# Fitting a minibinder to the loops of a PhzF family protein

The starting design was a minibinder of 83 residues, and it had no reliably predicted position on its target, a phenazine biosynthesis PhzF family protein from Lactobacillales. Every structure and every change in binding described here was computed, and none was checked by experiment.

Target sequence: MNTLYEVSSFTVAGEGGNLAGVKLLKEDENLSTNEMQVIAKALNYSETAFVKPLNKGEFQLRYFTPLAEVPLCGHATIAAFSLMSQLNQLAMGNYIMHTKAGRLSISVLAEATIFMEQSLPIFYDEKPDRGLIAHSLGIETSDIPSDYPIEIVSTGLKDLIIPVKNTTILQNLKPNMNKIREISDQLDIIGYHVFALDDENQHLIHCRNFAPLVGIDEEYATGTSNGALACYLFKHDTLQGNVEYTFSQGRQSIQQKGKVLVELKATGAKIEQVFVGGQAVVKRALDNL

Starting binder sequence: MAEPFKGMSREEKLEEGKKAFLRTLYSAQKSGSEFLDAFAESFVEFAIDAGFTPDEIEEILESLKDKGPEFVALMKEHLKKYR

The predicted pose of the binder on its target:
Amino acid sequence: MNTLYEVSSFTVAGEGGNLAGVKLLKEDENLSTNEMQVIAKALNYSETAFVKPLNKGEFQLRYFTPLAEVPLCGHATIAAFSLMSQLNQLAMGNYIMHTKAGRLSISVLAEATIFMEQSLPIFYDEKPDRGLIAHSLGIETSDIPSDYPIEIVSTGLKDLIIPVKNTTILQNLKPNMNKIREISDQLDIIGYHVFALDDENQHLIHCRNFAPLVGIDEEYATGTSNGALACYLFKHDTLQGNVEYTFSQGRQSIQQKGKVLVELKATGAKIEQVFVGGQAVVKRALDNL
Amino acid sequence: MAEPFKGMSREEKLEEGKKAFLRTLYSAQKSGSEFLDAFAESFVEFAIDAGFTPDEIEEILESLKDKGPEFVALMKEHLKKYR
Repeated sequence: MNTLYEVSSFTVAGEGGNLAGVKLLKEDENLSTNEMQVIAKALNYSETAFVKPLNKGEFQLRYFTPLAEVPLCGHATIAAFSLMSQLNQLAMGNYIMHTKAGRLSISVLAEATIFMEQSLPIFYDEKPDRGLIAHSLGIETSDIPSDYPIEIVSTGLKDLIIPVKNTTILQNLKPNMNKIREISDQLDIIGYHVFALDDENQHLIHCRNFAPLVGIDEEYATGTSNGALACYLFKHDTLQGNVEYTFSQGRQSIQQKGKVLVELKATGAKIEQVFVGGQAVVKRALDNL
Repeated sequence: MAEPFKGMSREEKLEEGKKAFLRTLYSAQKSGSEFLDAFAESFVEFAIDAGFTPDEIEEILESLKDKGPEFVALMKEHLKKYR
């Protein structure tokens, strides 16, 4: 009966994450572009996904902000497929989505977990001054472990990967957004992705993401940045291939926190594929509101 | 097709266009570099449909060239279709 939902993607124990609208269309249902845009404007989420089944195992997805169509949106994709899985409309397996950005593969796993493939890693040679980076974050150079480099990495999004010694340092960062913006511009990166290893759980990484250059001071769930971080950790012998890892991103407040899952498919030291994903929580049906 | 900037001054309209550019750039980069062209085309189409002239779009692109030079170059290429 319900076809319109509020869904939060990259949730942590059913809370936090990034909100999206999801409209489920029937196989024979046709909404015009204008009709979709009107719905998205009325809902006023950052993005609303319109999902239409095509052939068996294939879907058309279109994404709208309140103002315009966009060709692809990661968190709205997680929302749509996780919702369909939770409604028992999808079995576990691999699916194809057709978008204005092209044809993409989606994996539906246990517990309505959705995985999307990312680009293979690119590691860059720039070696920014550790003291400069530390000062931009309001910490001392000694708070950055000496056995991990500060490094630019991309699996689609160029980030500066910055280690800190522990989660206490991570949570107590005092980022200078003007300085981070300046350094990000100089290095031709999107922003900082700062991490600490969990004290006890080897499969849990904590992180914070600062992208003031693109108008987002702190993001609480960034699939592409955590794909890059996973590749960095693999390169430095901290993360194993073919094992799922959890990246807890953001502040201590659950409303400023997200959970990103990453698995690298690797053979020896070679990364073959990068998968990022997450779960979503259906917040409410919107059909009667 | 929508008129999202109805009632705005030219300066307000250009500022909203710059914000839309930065949001689109971030979304494109989060999605992956292989989708950059699709996002560039989508932005130019949005801006034309929203009532920006090609000259106004060029002005926005030049003001933000340093933020994403490849993205700007792709947008300028797509913009040629509307001149």

## The middle of helix 2

The first trial made Gln29Glu + Ala38Met in the binder, adding an acid to helix 1 and a longer hydrophobic side chain to helix 2. Without a settled pose, neither old residue had identifiable partners. Judged against the starting design, the variant's predicted hold on the target was looser. Its placement remained uncertain, so contacts could not explain the loss.

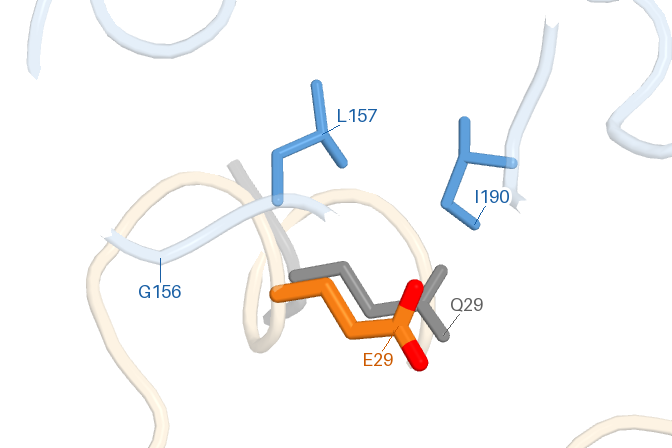
Gln29Glu is shown with the old side chain in gray, the new one in orange, and target residues Gly156, Leu157 and Ile190 in blue. Throughout, dashed lines are the polar contacts of just the one model drawn; the text follows the consensus of the predictions, so the two can differ.

Phe39Glu replaced an aromatic ring on helix 2, likewise without known partners, with a negative charge. Predicted binding was worse than that of the starting design. No dependable pose emerged, leaving the cause open.

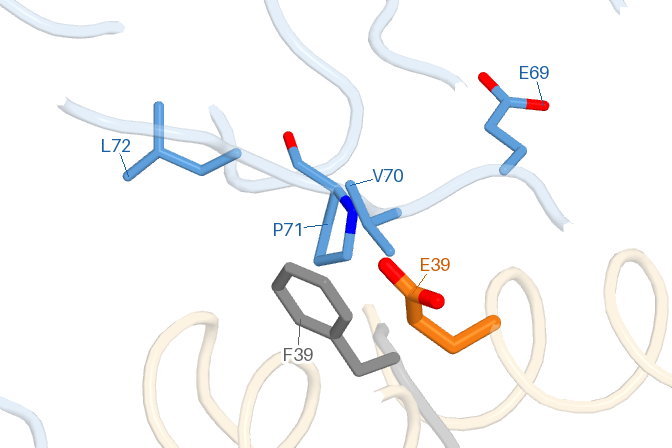
Phe39Glu is shown with target residues Glu69, Val70, Pro71 and Leu72.

Phe39Leu exchanged the same ring for a smaller, branched hydrophobic group. Once it was introduced, the design became a weaker binder in the prediction, still without a clear placement. Since leucine and glutamate both fell short, the ring's size or shape may have mattered beyond its greasiness.

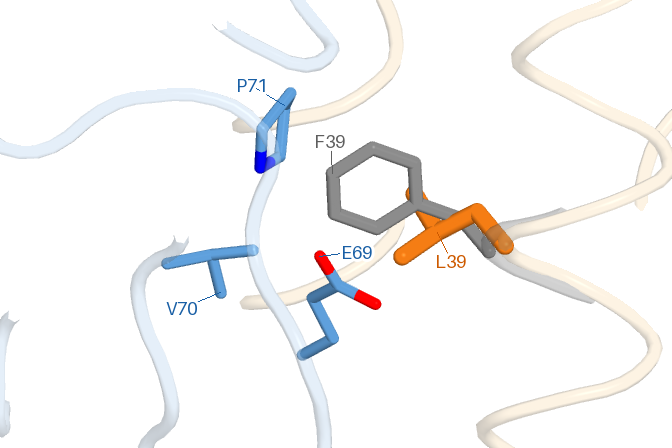
Phe39Leu is shown with target residues Glu69, Val70 and Pro71, with the old binder laid onto the new pose.

Phe39His + Ser42Gln put a polar ring and a long amide on neighbouring turns of helix 2, at sites with no assigned contacts. The variant's computed affinity sank below that of the start, and its pose was unresolved. This fitted a preference for Phe39, although either edit could have been responsible.

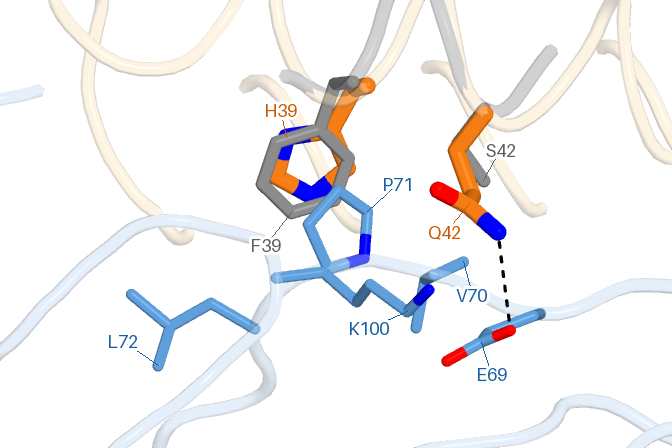
Phe39His + Ser42Gln is shown with target residues Glu69 through Leu72 and Lys100.

## The turn between the helices and its flanks

Lys30His + Ser31Glu, also made on the unplaced starting design, changed the end of helix 1 and the loop after it. The variant's modelled hold was far firmer, and it now had a defined pose. His30 rested against target Ile216, while Glu31 lay against target Leu72 and Cys73 and hydrogen bonded to the backbone of Gly74. A carboxylate is a good acceptor for a backbone NH, so this bond may have anchored the loop, though the edits were not separated. Both were carried forward in the best design so far.

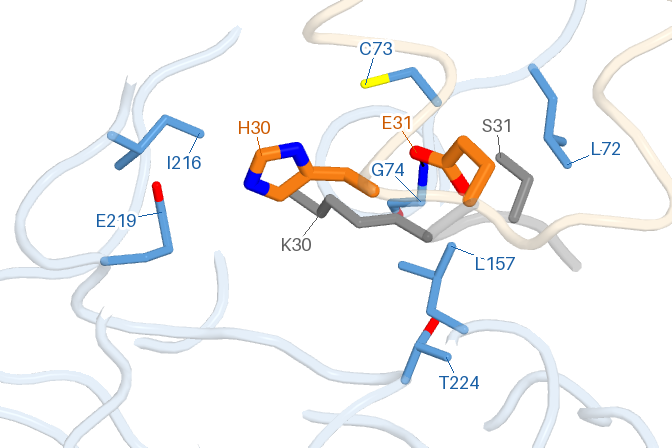
Lys30His + Ser31Glu is shown with target residues including Leu72, Cys73, Gly74, Ile216 and Glu219.

Ala2Arg + Glu45Ala altered two light contacts: Ala2, in the binder's N-terminal loop, grazed target Asn34, and Glu45, on helix 2, just reached target Lys100. Predicted binding was far worse than that of the best design so far. The binder could no longer be placed reliably. Both edits made it more positive, which may have been unwelcome near the target's lysines, but such faint contacts did not explain so large a drop.

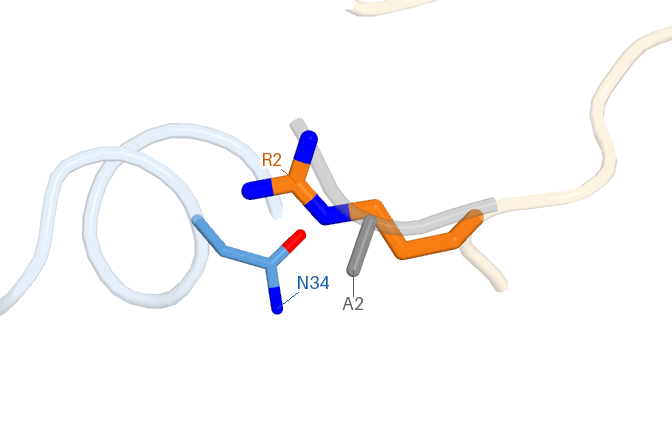
Ala2Arg is shown with target residue Asn34.

Glu34Ser + Ser42Glu swapped two residues of helix 2. Glu34 had hydrogen bonded to target Ser119, while Ser42 bonded to the backbone of target Glu69 and sat against Pro71. With the swap, the design was predicted to become a much weaker binder. Ser34 hardly reached Ser119. Glu42 formed a salt bridge with target Lys100, but lacked the backbone bond and lay near the like charge of Glu69. Binder Arg23 also lost its bonds to target Ser46 and Glu47. Repulsion and lost polar contacts plausibly outweighed the new salt bridge.

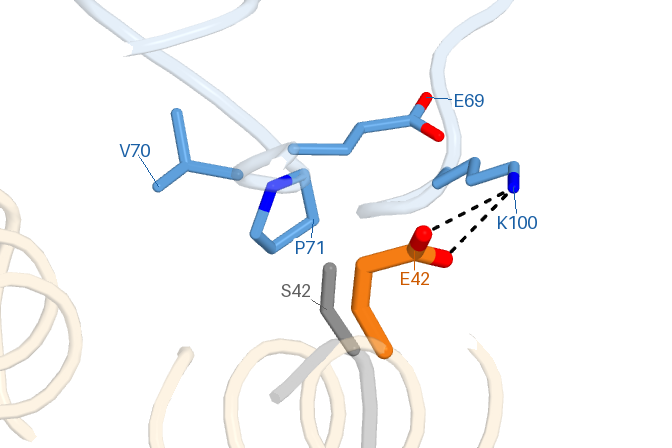
Ser42Glu is shown with target residues Glu69, Val70, Pro71 and Lys100.

Leu25Trp enlarged a helix 1 residue that had made no consistent contact with the target. The variant's expected affinity rose above that of the best design so far. Trp25 leaned on target Val214, suggesting that its broad ring reached a hydrophobic surface that leucine could not. The edit was kept.

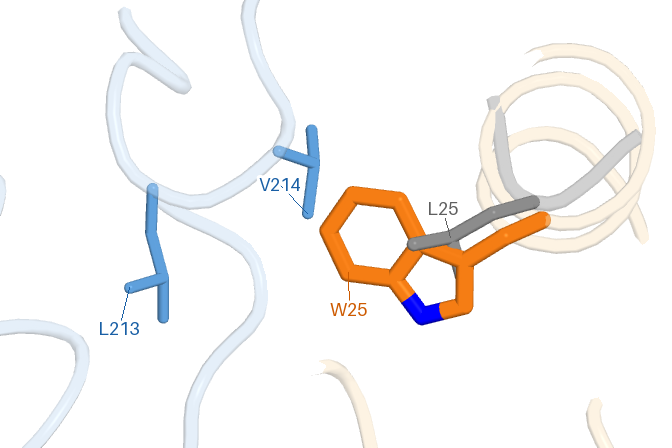
Leu25Trp is shown with target residues Leu213 and Val214.

Glu31Met + Ser42Leu put hydrophobic side chains in place of the binder residues that bonded to the target backbone at Gly74 and Glu69. Compared with the best design so far, the predicted hold was far looser. The pose shifted, and Met31 only brushed target Ala101. Leu42 spread over target Glu69, Val70, Pro71 and Lys100, while binder Arg23 lost contact with target Ser46 and Thr65. Neither new side chain can form the old hydrogen bonds, and extra packing apparently did not compensate.

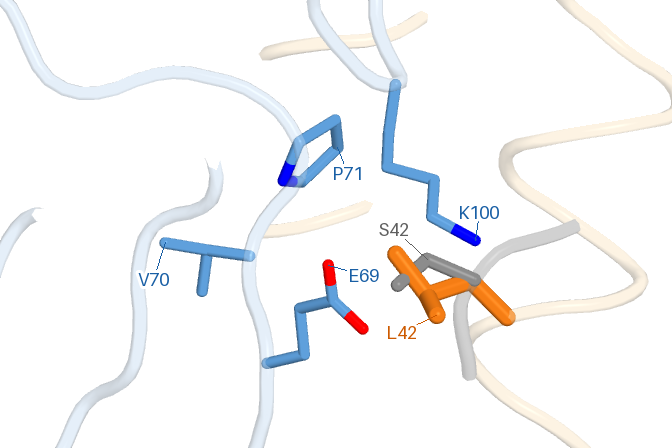
Ser42Leu is shown with target residues Glu69, Val70, Pro71 and Lys100.

## Along the target loop from Thr65 to Cys73

Ala2Leu + Arg23Gln changed the binder's N-terminal loop and helix 1. Ala2 had skimmed target Asn34. Arg23 had formed a salt bridge with target Glu47, bonded to the backbone of Ser46 and touched Thr65. Computed binding was better than that of the best design so far, and both edits were carried forward.

Gln23 lay along target Thr65, Pro66 and Leu67, hydrogen bonding to Thr65 and the Leu67 backbone, a role suited to an amide that can both donate and accept. Leu2 settled against Asn34, and its neighbours joined in: binder Glu3 bonded through its backbone to Asn34 and touched target Val38, while binder Pro4 met target Lys41. Either set of contacts could have supplied the gain.

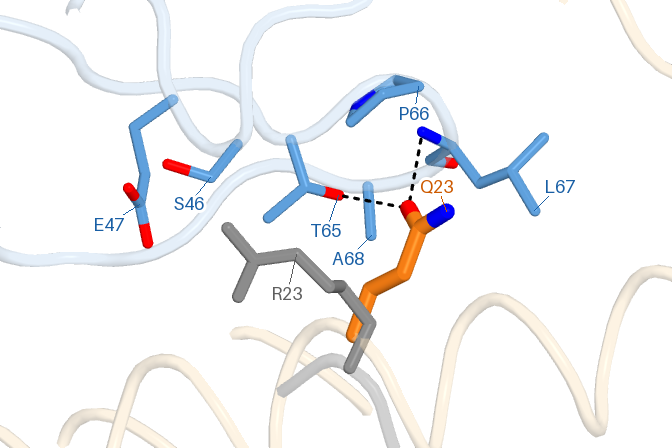
Arg23Gln is shown with target residues Ser46, Glu47 and Thr65 through Ala68.

Ser42Trp + Phe46Trp placed two large rings on helix 2, where Ser42 had bonded to the backbone of target Glu69 and Phe46 had covered target Leu67 and Ala68. Once they were introduced, the modelled design became a far weaker binder. It lost its defined pose, perhaps because this face lay too close to the target loop to accept the bulk.

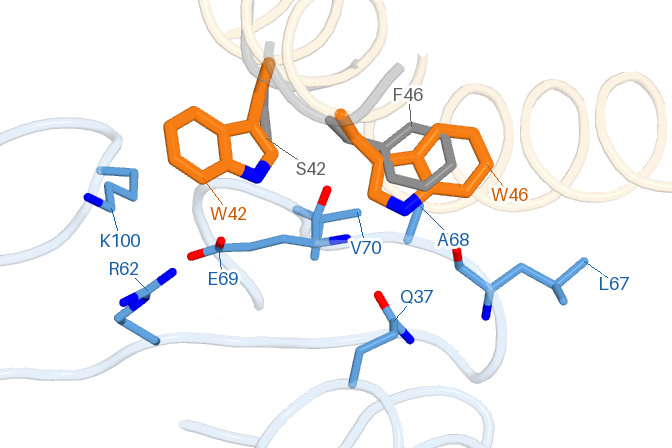
Ser42Trp + Phe46Trp is shown with target residues including Leu67, Ala68, Glu69 and Lys100.

Ser27Thr added a methyl group to a helix 1 residue that hydrogen bonded to target Glu47. Predicted affinity stayed about level with that of the best design so far. Thr27 kept the bond and added packing against Glu47 and target Val70, which suggested that the shared hydroxyl was the useful part. Serine stayed.

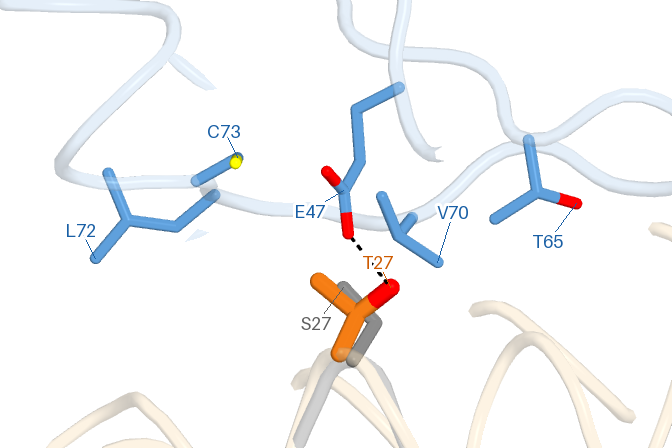
Ser27Thr is shown with target residues including Glu47, Thr65 and Val70.

Glu31Ala + Ser42Ala reduced the binder's partners for the target backbone at Gly74 and Glu69 to methyl groups. Set against the best design so far, the computed hold was much looser. Ala31 scarcely reached target Leu72, Ala42 still touched target Pro71, and both hydrogen bonds were gone. Crowding could hardly be blamed here, so lost interactions were the likely cause, though each position's share was unknown.

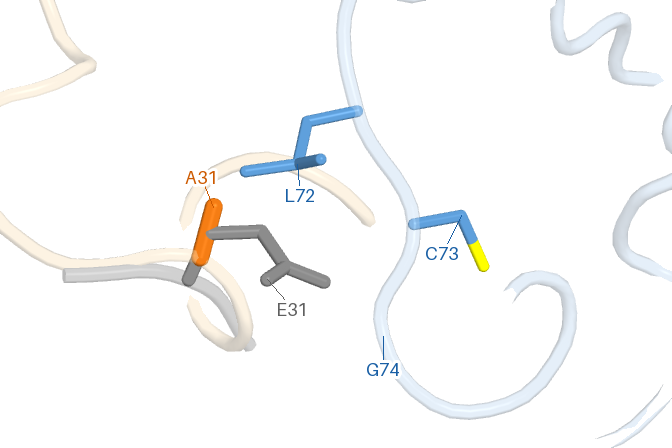
Glu31Ala is shown with target residues Leu72, Cys73 and Gly74.

## Helix 1 and the loops at either end

Glu3Tyr + Glu31Asp edited the loops on both sides of helix 1. Glu3 had contacted target Asn34 and Val38, and Glu31 had engaged target Leu72, Cys73 and Gly74. Binding was predicted to be worse than that of the best design so far. Tyr3 kept the old contacts and added target Lys41. Asp31 retained Leu72 and the Gly74 bond but lost Cys73. The shorter acid may have fitted less snugly, although a cost from tyrosine could not be excluded.

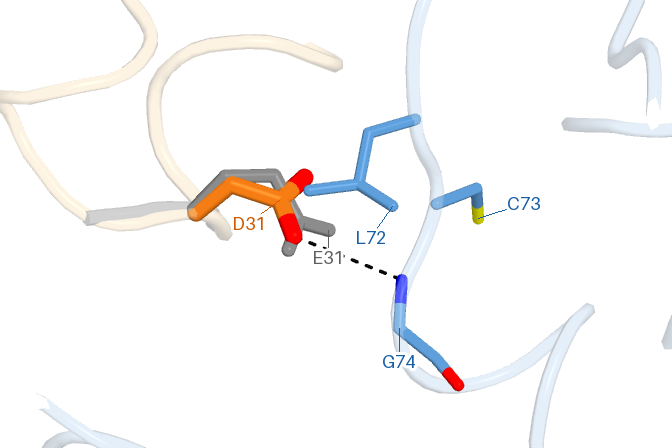
Glu31Asp is shown with target residues Leu72, Cys73 and Gly74.

Gln23Tyr put an aromatic ring in place of the amide that bonded to target Thr65 and the Leu67 backbone. With this edit, the design became a weaker binder in the computation. Tyr23 still lay along target Thr65, Pro66 and Leu67 but made neither hydrogen bond. As a lone edit, it suggested that glutamine's bonds contributed something that packing alone did not.

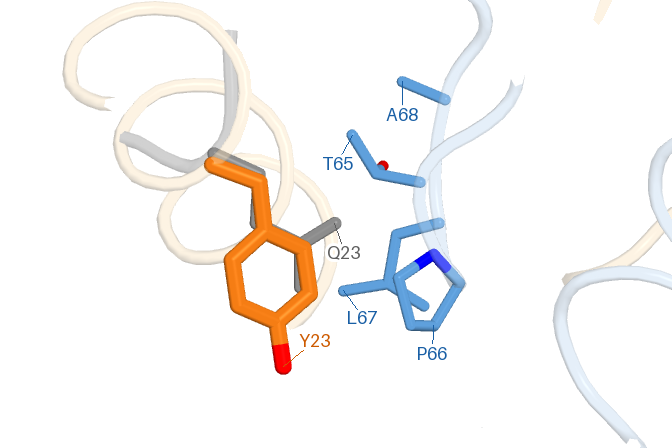
Gln23Tyr is shown with target residues Thr65, Pro66, Leu67 and Ala68.

Trp25Phe substituted a smaller ring for the one resting on target Val214. The variant's expected affinity remained roughly level with that of the best design so far. Phe25 reached Val214 too, so either aromatic seemed able to supply the contact that leucine had missed. Tryptophan was retained.

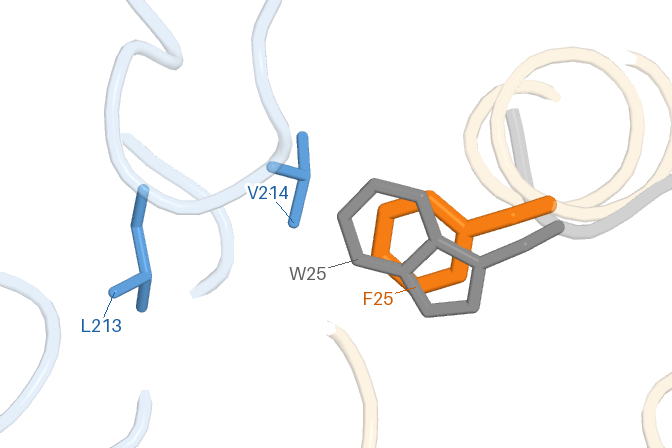
Trp25Phe is shown with target residues Leu213 and Val214.

Leu2Thr + Ala20Tyr changed the loop residue lying against target Asn34 and a small helix 1 residue facing target Leu67. Judged against the best design so far, the predicted hold was far looser. Tyr20 touched target Ala68 as well as Leu67, but Thr2 only grazed Asn34, and binder Glu3 and Pro4 lost their contacts with target Asn34, Val38 and Lys41. Threonine may have been too small to seat the N-terminal loop, or tyrosine's bulk may have displaced it.

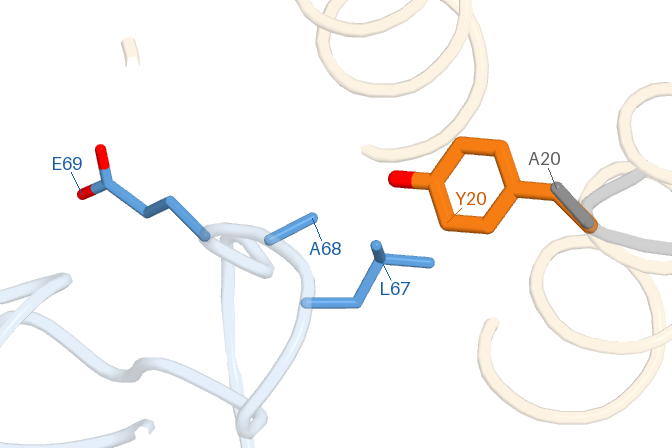
Ala20Tyr is shown with target residues Leu67, Ala68 and Glu69, with the old binder laid onto the new pose.

## What this target wants from a binder

The best design overall carried Ala2Leu + Arg23Gln + Leu25Trp + Lys30His + Ser31Glu. It was predicted to bind far better than the start, with a confidently modelled interface.

Final binder sequence: MLEPFKGMSREEKLEEGKKAFLQTWYSAQHEGSEFLDAFAESFVEFAIDAGFTPDEIEEILESLKDKGPEFVALMKEHLKKYR

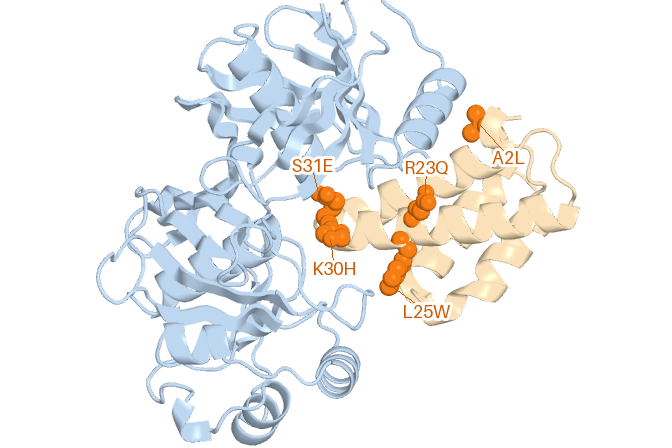
The whole final complex is shown with the target in pale blue, the binder in pale orange, and side chains that differ from the start as orange spheres.

The predictions favored a binder that followed the target from Thr65 to Gly74 and offered hydrogen bonds to its backbone. That meant an amide at binder position 23, glutamate at 31 and serine at 42. Only position 23 was edited alone, but every paired trial that replaced Glu31 or Ser42 lost predicted affinity.

Hydrophobic packing surrounded those bonds, with binder Ala20 and Phe46 on target Leu67, Phe39 on target Val70 and Pro71, and Phe35 on target Leu72, Ala101 and Leu104. Farther out, the predictions favored an aromatic ring at position 25 to reach target Val214, and accepted serine or threonine at 27 beside target Glu47. Leu2, against target Asn34, and His30, which ended up bonded to target Glu219, each arrived as half of a favorable pair.

The predictions argued against replacing Phe39, and against combinations that added bulk at binder positions 20, 42 and 46, put an acid beside target Glu69, or made positions 2 and 45 more positive. Above all, they gave no reward for extra packing that came at the price of a hydrogen bond to the target's backbone.